The target is a bacterial protein resembling the gamma subunit of dissimilatory siroheme-sulfite reductase.

Target sequence: MGYTIVALKEKIMEMYPEITQHGISVGLTFDEEKNAYIVKFEKGGQELITHLEKKDADDCMNNIKCVYLGVQVGQFIKNFQERK

The binder is an antibody Fv that starts as: VH: QVQLVESGGGVVRPGRSLRLSCAASGFTFSSYAMNWVRQAPGKGLEWVAYISSNGSLKYYRDSVKGRFTISRDDSKNTLYLQMNSLRTEDTAVYYCAREYSLLGLVDGGIVDMGVWGLGTTVTVSS VL: DIVMTQSPLSLSVTPGEPASISCRSSQSLQSSRGIVLLDWYLQKPGHSPQLLIYLDGLRASGVPDRFSGSGSGTEYTLKISRVEAEDVGVYYCMQILEYPLTFGQGTKLEIK

Backbone model:
């Protein structure tokens, strides 16, 4: 089903409350070549860009499986706290 | 100033084709997703089609799927709607509208539907 | 598809009095964070639509604070605290949860 990119962003923010807790901004766009969403995490002029496969996004939006971004968000927060 | 201007409307018979254009100015066109929204005479708004900022993702309402094609040419800052096999129920004013698309946007989500064109009229009649 | 149902479909308001327009969705548009994936638009007579309220509570640039949006679950309300002559037109809610994007039928606001 064709959820909006804003609905996907909201789902990500729901699943990973640490994004808001650490003041991290999230941006999304779709990359057809990779069949994936480009996910950008941003705080204080630093950014991390990663990909969320369309299948994984679809599974999450359909409440099937939503485990793929936790490691990425966790690592991004850790990098900020370590002041890389 | 941010501006969208549609063109290409007209009066055609059922089964014919039209191509609508939407010329964008005053913003970085390639950074935004775009929509077509239509309004039949005396009726409400009806979303028609969507195209992502890089053109890779397209959605259509069911009643136009297979007949209409949304596209964009970023080098010309222009959005298009190719309308084939037109039917009388396609009669409407067609608006282009800028939607949420920017990577890195923060806080509150999408406000992009705040930029609408003036509309172009399509009349499909025998 | 998510069906959006507006009420009333028409209302007449004396200038300076409040107005309230309701919108109901066939499924919840509200996230667990309290964000409502819903916009409000105004189409003044002879004009293109304009965004009034996005995400059910945030006013678009230049929109007066007499306009407010609220709601939860499947029920949402646009309120105008003191109607002015420039507020005449047709108000639409639109869900932004999934495609196809869907509008309510519109609520025509007139001045008595």
């Amino acid at each position: 089903m064709g959820y909006t990119i804003v609905a996907l962003k909201e789902k990500i923010m729901e699943m990973y409350p640490e994004i808001t807790q650490h003041g991290i901004s999230v941006g999304l766009t779709f990359d057809e070549e990779k069949n994936a969403y480009i996910v950008k995490f941003e705080k204080g002029g630093q950014e991390l860009i990663t990909h969320l496969e369309k299948k994984d996004a679809d599974d999450c939006m359909n409440n099937i499986k939503c485990v793929y971004l936790g490691v990425q968000v966790g690592q991004f927060i850790k990098n900020f706290q370590e002041r890389k | 100033q941010v501006q969208l201007v549609e063109s290409g409307g007209g009066v055609v018979r059922p089964g014919r084709s039209l191509r609508l254009s939407c010329a964008a100015s005053g913003f970085t066109f390639s950074s935004y997703a775009m929509n077509w929204v239509r309004q039949a005479p005396g009726k409400g708004l009806e979303w028609v089609a969507y195209i992502s900022s890089n053109g890779s993702l397209k959605y259509y309402r069911d009643s136009v799927k297979g007949r209409f094609t949304i596209s964009r040419d970023d080098s010309k800052n222009t959005l298009y709607l190719q309308m084939n096999s037109l039917r009388t129920e396609d009669t409407a004013v067609y608006y282009c509208a800028r939607e949420y698309s920017l990577l890195g946007l923060v806080d509150g989500g999408i406000v992009d539907m705040g930029v609408w064109g003036l509309g172009t009229t399509v009349t499909v009649s025998s | 598809d998510i069906v959006m149902t507006q009420s009333p479909l028409s209302l007449s308001v004396t200038p300076g009095e409040p107005a309230s327009i309701s919108c109901r969705s066939s499924q919840s548009l509200q996230s667990s964070r309290g964000i409502v994936l819903l916009d409000w638009y105004l189409q003044k007579p002879g004009h293109s639509p304009q965004l009034l309220i996005y995400l059910d509570g945030l006013r678009a640039s230049g929109v007066p604070d007499r306009f407010s949006g609220s709601g939860s679950g499947t029920e949402y309300t646009l309120k105008i605290s003191r109607v002015e002559a420039e507020d005449v037109g047709v108000y639409y809610c639109m869900q932004i949860l999934e495609y196809p994007l869907t509008f309510g039928q519109g609520t025509k606001l007139e001045i008595k």

The site spans the target's N-terminal loop (G2 to T4), a helical surface bearing I5, V6, A7, E10, M13 and E14, and a strand running through L28 and F30 toward E32. Numbering is sequential along each chain. Binder residues are marked VH or VL, and unmarked residues belong to the target. All structures here are computed models, and all outcomes are predictions rather than measurements. Each step alters the baseline, the best design so far.

## Step 1: VH I110S

VH I110, in CDR-H3, only grazes V6. How does the replacement VH I110S fare?

It ranks better and becomes the baseline. The serine lightly touches I5 and V6, while VH S56 gains packing on F30 and VL I96 loses its packing on V6. A smaller side chain may let the neighboring loops settle more comfortably.

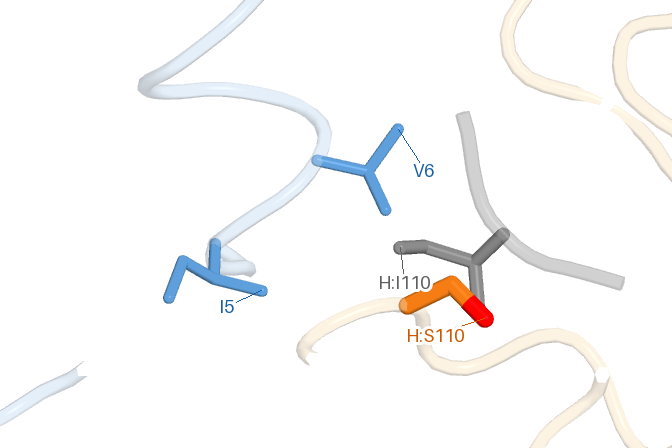
VH I110S near I5 and V6, with the old binder laid onto the new pose, the old side chain gray, the new one orange and target residues blue. Only one of the repeated predictions is pictured each time, with dashes for its possible hydrogen bonds; the text counts only contacts that most of the models share.

## Step 2: VL Y99L

VL Y99, in CDR-L3, rests against Y3 and T4 and forms a backbone-to-backbone hydrogen bond with G2. What follows from VL Y99L?

Predicted affinity falls, so tyrosine stays. Leucine keeps the G2 bond and the T4 contact but loses Y3, which probably benefits from a broad aromatic partner.

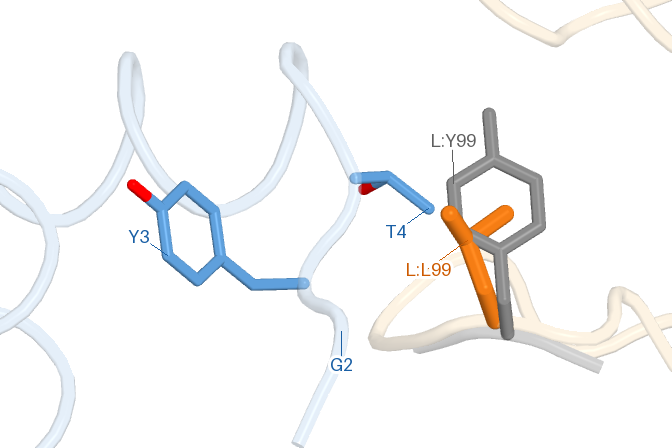
VL Y99L beside G2, Y3 and T4.

## Step 3: VH S110R

VH S110 brushes I5 and V6. What does the long, positive side chain of VH S110R do?

The design ranks lower, and serine is retained. Arginine lands near the target's K9, where the like charges presumably repel.

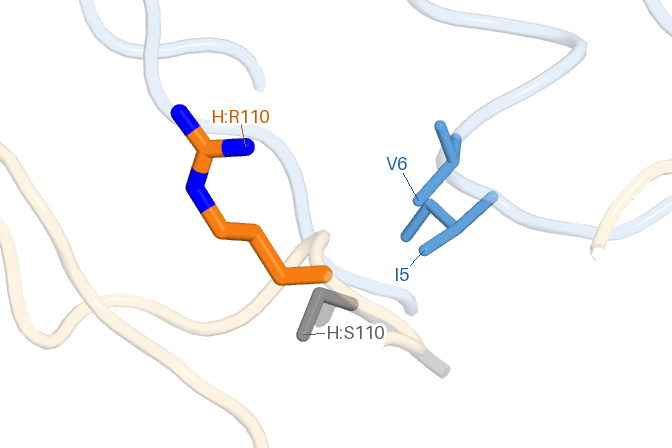
VH S110R with I5 and V6.

## Step 4: VH G104V

VH G104, in CDR-H3, has no consistent contact with the target. How does VH G104V affect the ranking?

The ranking is essentially unchanged, and the baseline keeps glycine. Valine finds no lasting partner either, suggesting that this position contributes little to the interface.

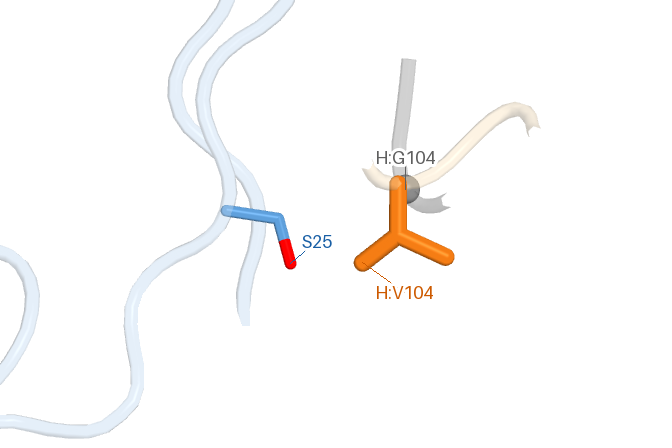
VH G104V with the target's S25.

## Step 5: VL S31T

VL S31, in CDR-L1, hydrogen-bonds to E10 and lies against E10 and E14. VL S31T keeps a hydroxyl and adds a methyl group. What is the effect?

The calculation disfavors it, so serine stays. Threonine still touches E10 but loses the hydrogen bond and the E14 contact, although VH V111 gains packing on V6. The branch may turn the hydroxyl away from the carboxylate.

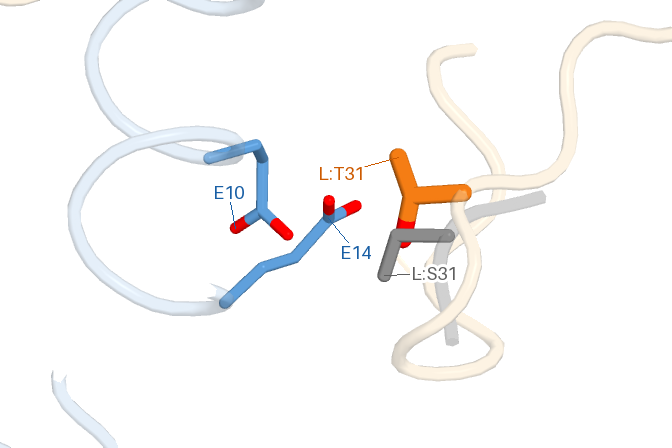
VL S31T beside E10 and E14.

## Step 6: VL R33T

VL R33, also in CDR-L1, forms a salt bridge with E10 and stretches along E10, M13 and E14. Where does VL R33T rank?

It ranks far worse and is dropped. The modeled complex is too uncertain for new contacts to be read. Threonine has neither arginine's charge nor its reach, and both plausibly matter on this acidic helix.

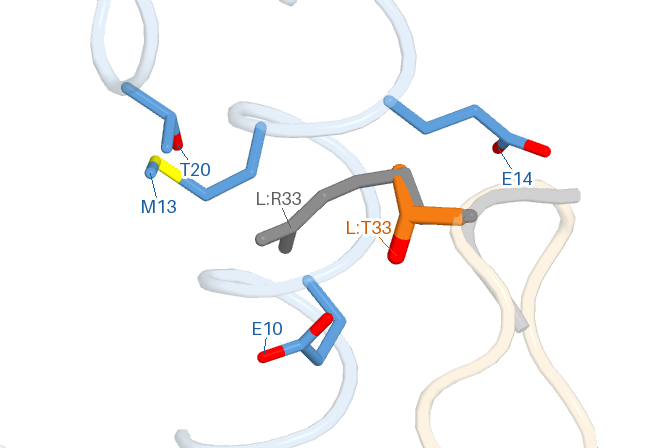
VL R33T with E10, M13, E14 and T20.

## Step 7: VL I35L, V36I and L37F

In CDR-L1, VL I35 touches E10, VL V36 has no regular target partner, and VL L37 meets A7. What happens when VL I35L, VL V36I and VL L37F come together?

Predicted affinity rises, and all three enter the baseline. VL L35 still touches E10 and VL I36 stays out of contact, while VL F37 spreads across V6, A7 and E10. The ring's wider coverage of the helix is a plausible reason, though this step cannot apportion credit.

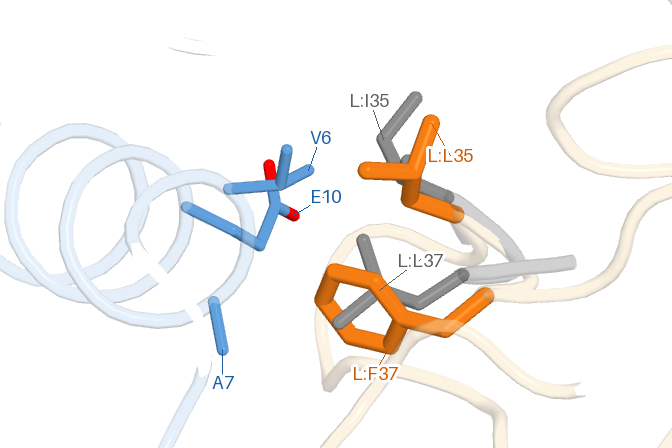
VL L37F and VL I35L against V6, A7 and E10.

## Step 8: VH S53F

VH S53, in CDR-H2, makes no lasting target contact. How does VH S53F compare with the baseline?

It is predicted to bind worse and is not kept. The ring gains packing on T29, so the contacts do not explain the decline. Its bulk might strain the loop.

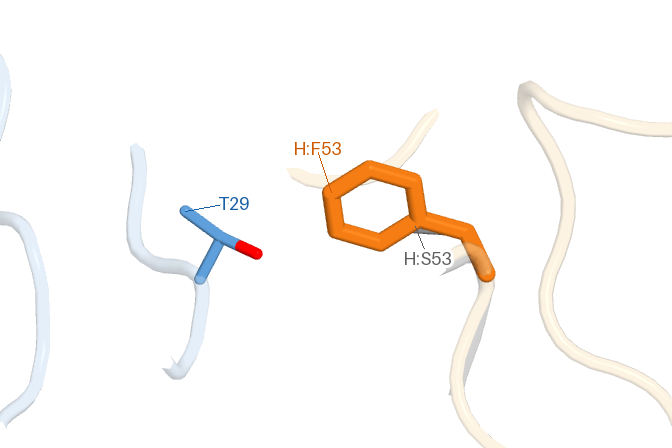
VH S53F near T29.

## Step 9: VH N54D and G109F, VL I36T

VH N54 hydrogen-bonds to the F30 backbone, VH G109 in CDR-H3 skims I5, V6 and L28, and VL I36 has no steady partner. What comes of combining VH N54D, VH G109F and VL I36T?

The design ranks far lower, leaving the baseline intact. No reliable binding arrangement emerges. Aspartate lacks asparagine's side-chain hydrogen-bond donor, and phenylalanine needs far more room than glycine, but no single replacement can be blamed.

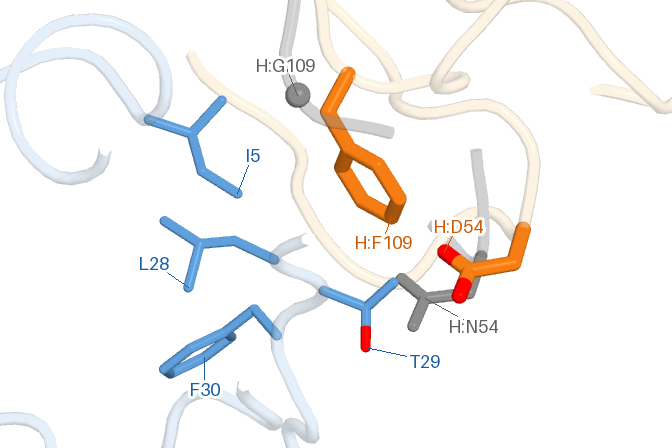
VH G109F and VH N54D with I5, L28, T29 and F30.

## Step 10: VL Y99R

VL Y99 still bonds to the G2 backbone and covers Y3 and T4. How is VL Y99R judged?

It ranks worse, and tyrosine remains. Arginine holds only the G2 bond. Elsewhere, VH N54 and VH S56 lose their hydrogen bonds to F30, and VH S56 its packing there. The tyrosine ring may therefore help orient the whole Fv.

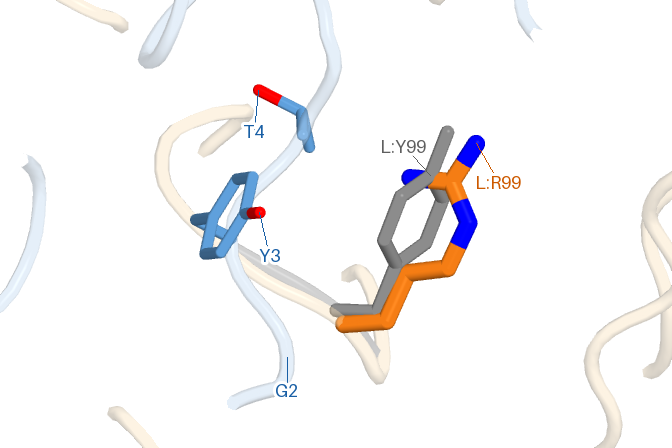
VL Y99R beside G2, Y3 and T4.

## Step 11: VH S110Y

VH S110 makes only glancing contact with I5 and V6. What does the aromatic replacement VH S110Y bring?

Predicted affinity falls, so the baseline stands. Tyrosine merely grazes V6, and VH S56 loses its hydrogen bond and packing with F30. Since serine outranks isoleucine, arginine and tyrosine, small size seems to suit this position.

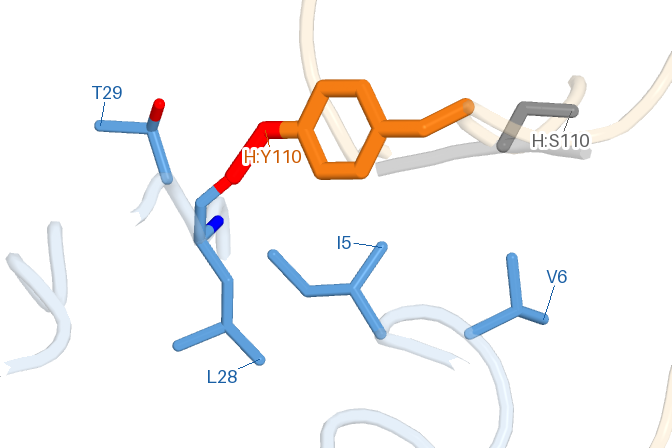
VH S110Y with I5, V6, L28 and T29.

## Step 12: VL F37I

VL F37 lies across V6, A7 and E10. How does VL F37I, which keeps the position hydrophobic, fare?

It is disfavored by the calculation, and phenylalanine is kept. Isoleucine reaches only E10, while VL R33 gains packing on E10 but loses a hydrogen bond it makes to T20 in the baseline. The flat ring appears better suited to covering nonpolar V6 and A7.

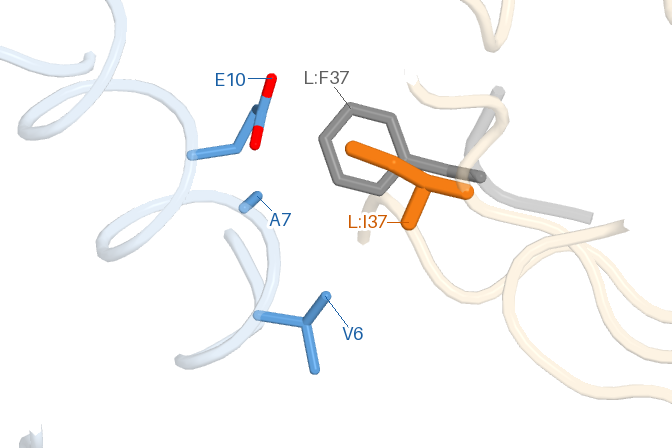
VL F37I against V6, A7 and E10.

## Step 13: VH G109M, VL R33K and Y99M

VH G109 brushes I5, V6 and L28. VL R33 pairs with E10, touches M13 and E14 and bonds to T20, while VL Y99 engages G2, Y3 and T4. What results from VH G109M, VL R33K and VL Y99M together?

The combination ranks far worse and is discarded. The binder cannot be placed with confidence. Lysine keeps the charge but lacks arginine's broad hydrogen-bonding group, one methionine adds bulk and the other replaces a ring. Any of these could contribute.

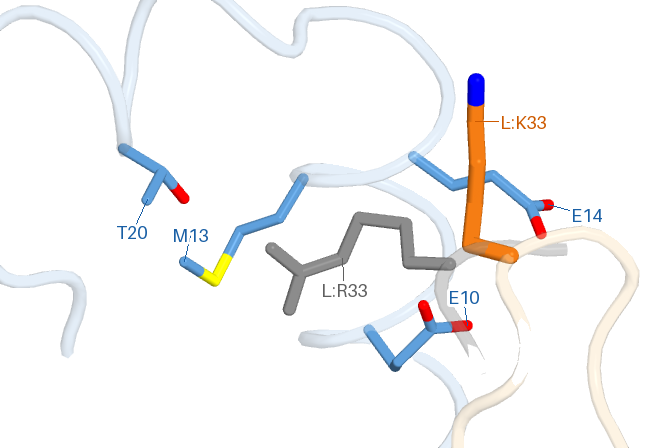
VL R33K with E10, M13, E14 and T20.

## Step 14: VH D107L and G108I, VL F37I

In CDR-H3, VH D107 rests on G27 and VH G108 just reaches I5 and L28. VL F37 covers V6, A7 and E10. Where do VH D107L, VH G108I and VL F37I leave the design?

It is predicted to bind far worse, and none is carried forward. The model offers no trustworthy pose. VL F37I is already unfavorable alone, and the larger drop here suggests that the VH pair adds harm, perhaps by reshaping the loop.

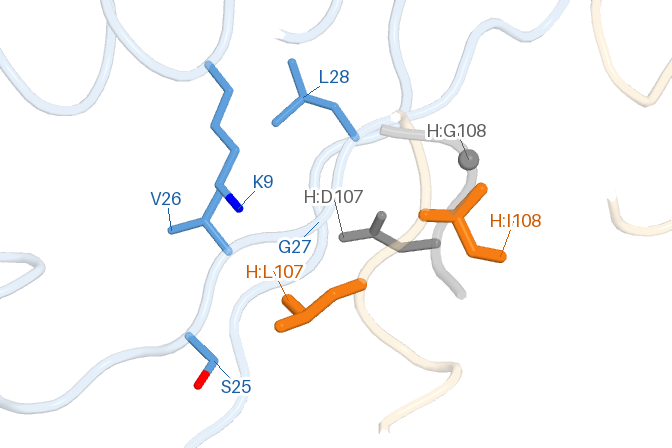
VH D107L and VH G108I near K9, S25, V26, G27 and L28.

## Step 15: VH G109D

VH G109 sits lightly against I5, V6 and L28. What is the effect of VH G109D?

The design ranks higher and becomes the baseline. Aspartate packs against I5, and its backbone hydrogen-bonds to that of L28. The gain probably reflects closer seating of the loop along the strand, as the contacts show no specific role for the charge.

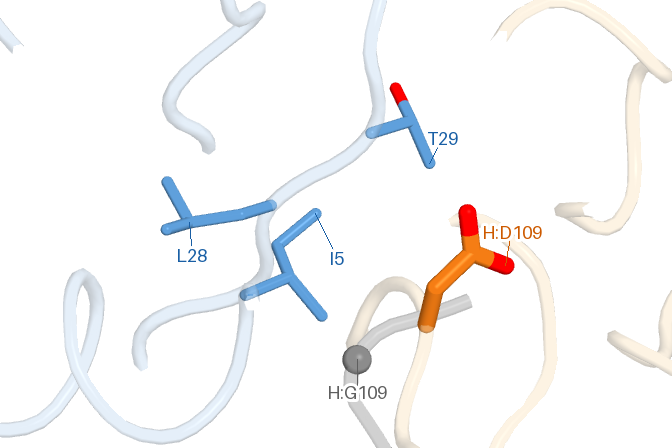
VH G109D with I5, L28 and T29.

## Step 16: VH S53G and S56T, VL I96V

VH S53 now grazes T29. VH S56 bonds to the F30 backbone and touches F30 and E32, and the backbone of VL I96 in CDR-L3 bonds to T4. How do VH S53G, VH S56T and VL I96V fare together?

Predicted affinity falls sharply, and the baseline is unchanged. Only the faint T29 contact disappears, while VH T56 and VL V96 keep their predecessors' interactions. The contacts do not account for so large a drop.

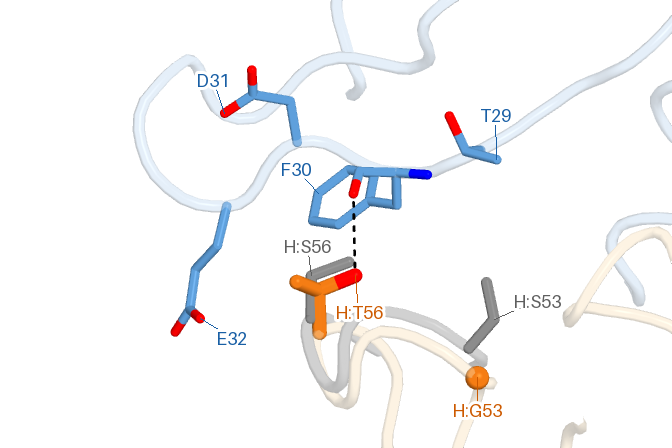
VH S56T and VH S53G beside T29, F30, D31 and E32.

## Step 17: VL S31Y

VL S31 lies against E10 and hydrogen-bonds to it. What happens with VL S31Y?

It ranks far lower, so serine stays. Tyrosine touches E10 and M61 but loses the hydrogen bond, and VL R33 gives up its E10 salt bridge, M13 packing and T20 bond. As with threonine, a larger side chain seems unable to position its hydroxyl for E10, and this one may also displace the arginine.

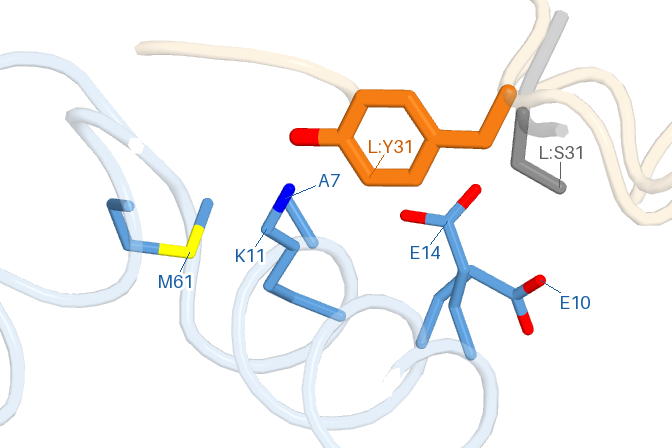
VL S31Y with A7, E10, K11, E14 and M61.

## The resulting design

The best design comes from step 15 and ranks far better than the start, with a confidently predicted interface. It carries VH G109D, VH I110S, VL I35L, VL V36I and VL L37F.

Final sequence: VH: QVQLVESGGGVVRPGRSLRLSCAASGFTFSSYAMNWVRQAPGKGLEWVAYISSNGSLKYYRDSVKGRFTISRDDSKNTLYLQMNSLRTEDTAVYYCAREYSLLGLVDGDSVDMGVWGLGTTVTVSS VL: DIVMTQSPLSLSVTPGEPASISCRSSQSLQSSRGLIFLDWYLQKPGHSPQLLIYLDGLRASGVPDRFSGSGSGTEYTLKISRVEAEDVGVYYCMQILEYPLTFGQGTKLEIK

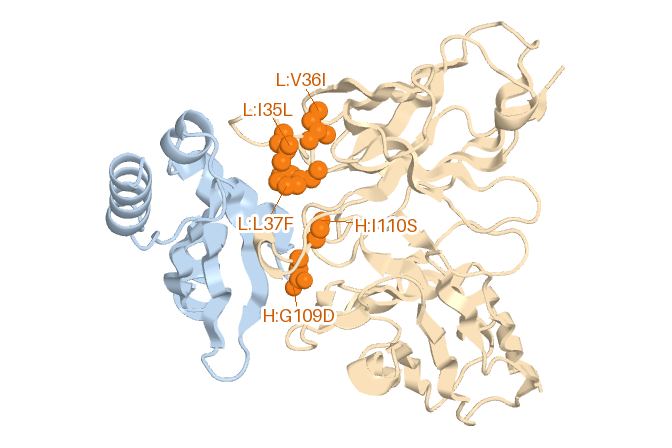
The whole final complex, with the target pale blue, the binder pale orange and side chains that differ from the start as orange spheres.

On the target's helix, the predictions favor arginine at VL 33 to pair with E10, a small hydrogen-bonding serine at VL 31, and an aromatic ring at VL 37 over V6 and A7. At the N-terminal loop, they favor tyrosine at VL 99 against Y3, alongside backbone hydrogen bonds from VL 96, 97 and 99. Along the strand, the preferred design bonds VH N54 and VH S56 to the F30 backbone and seats VH D109 against I5 and L28, with a small serine at VH 110.

The calculations argue against bulk at VH 53, VH 110 or VL 31, positive charge near the target's K9, and loss of the VL 33 arginine or the rings at VL 37 and VL 99. Even conservative replacements deserve caution, since a combination can rank far worse while preserving nearly every modeled contact.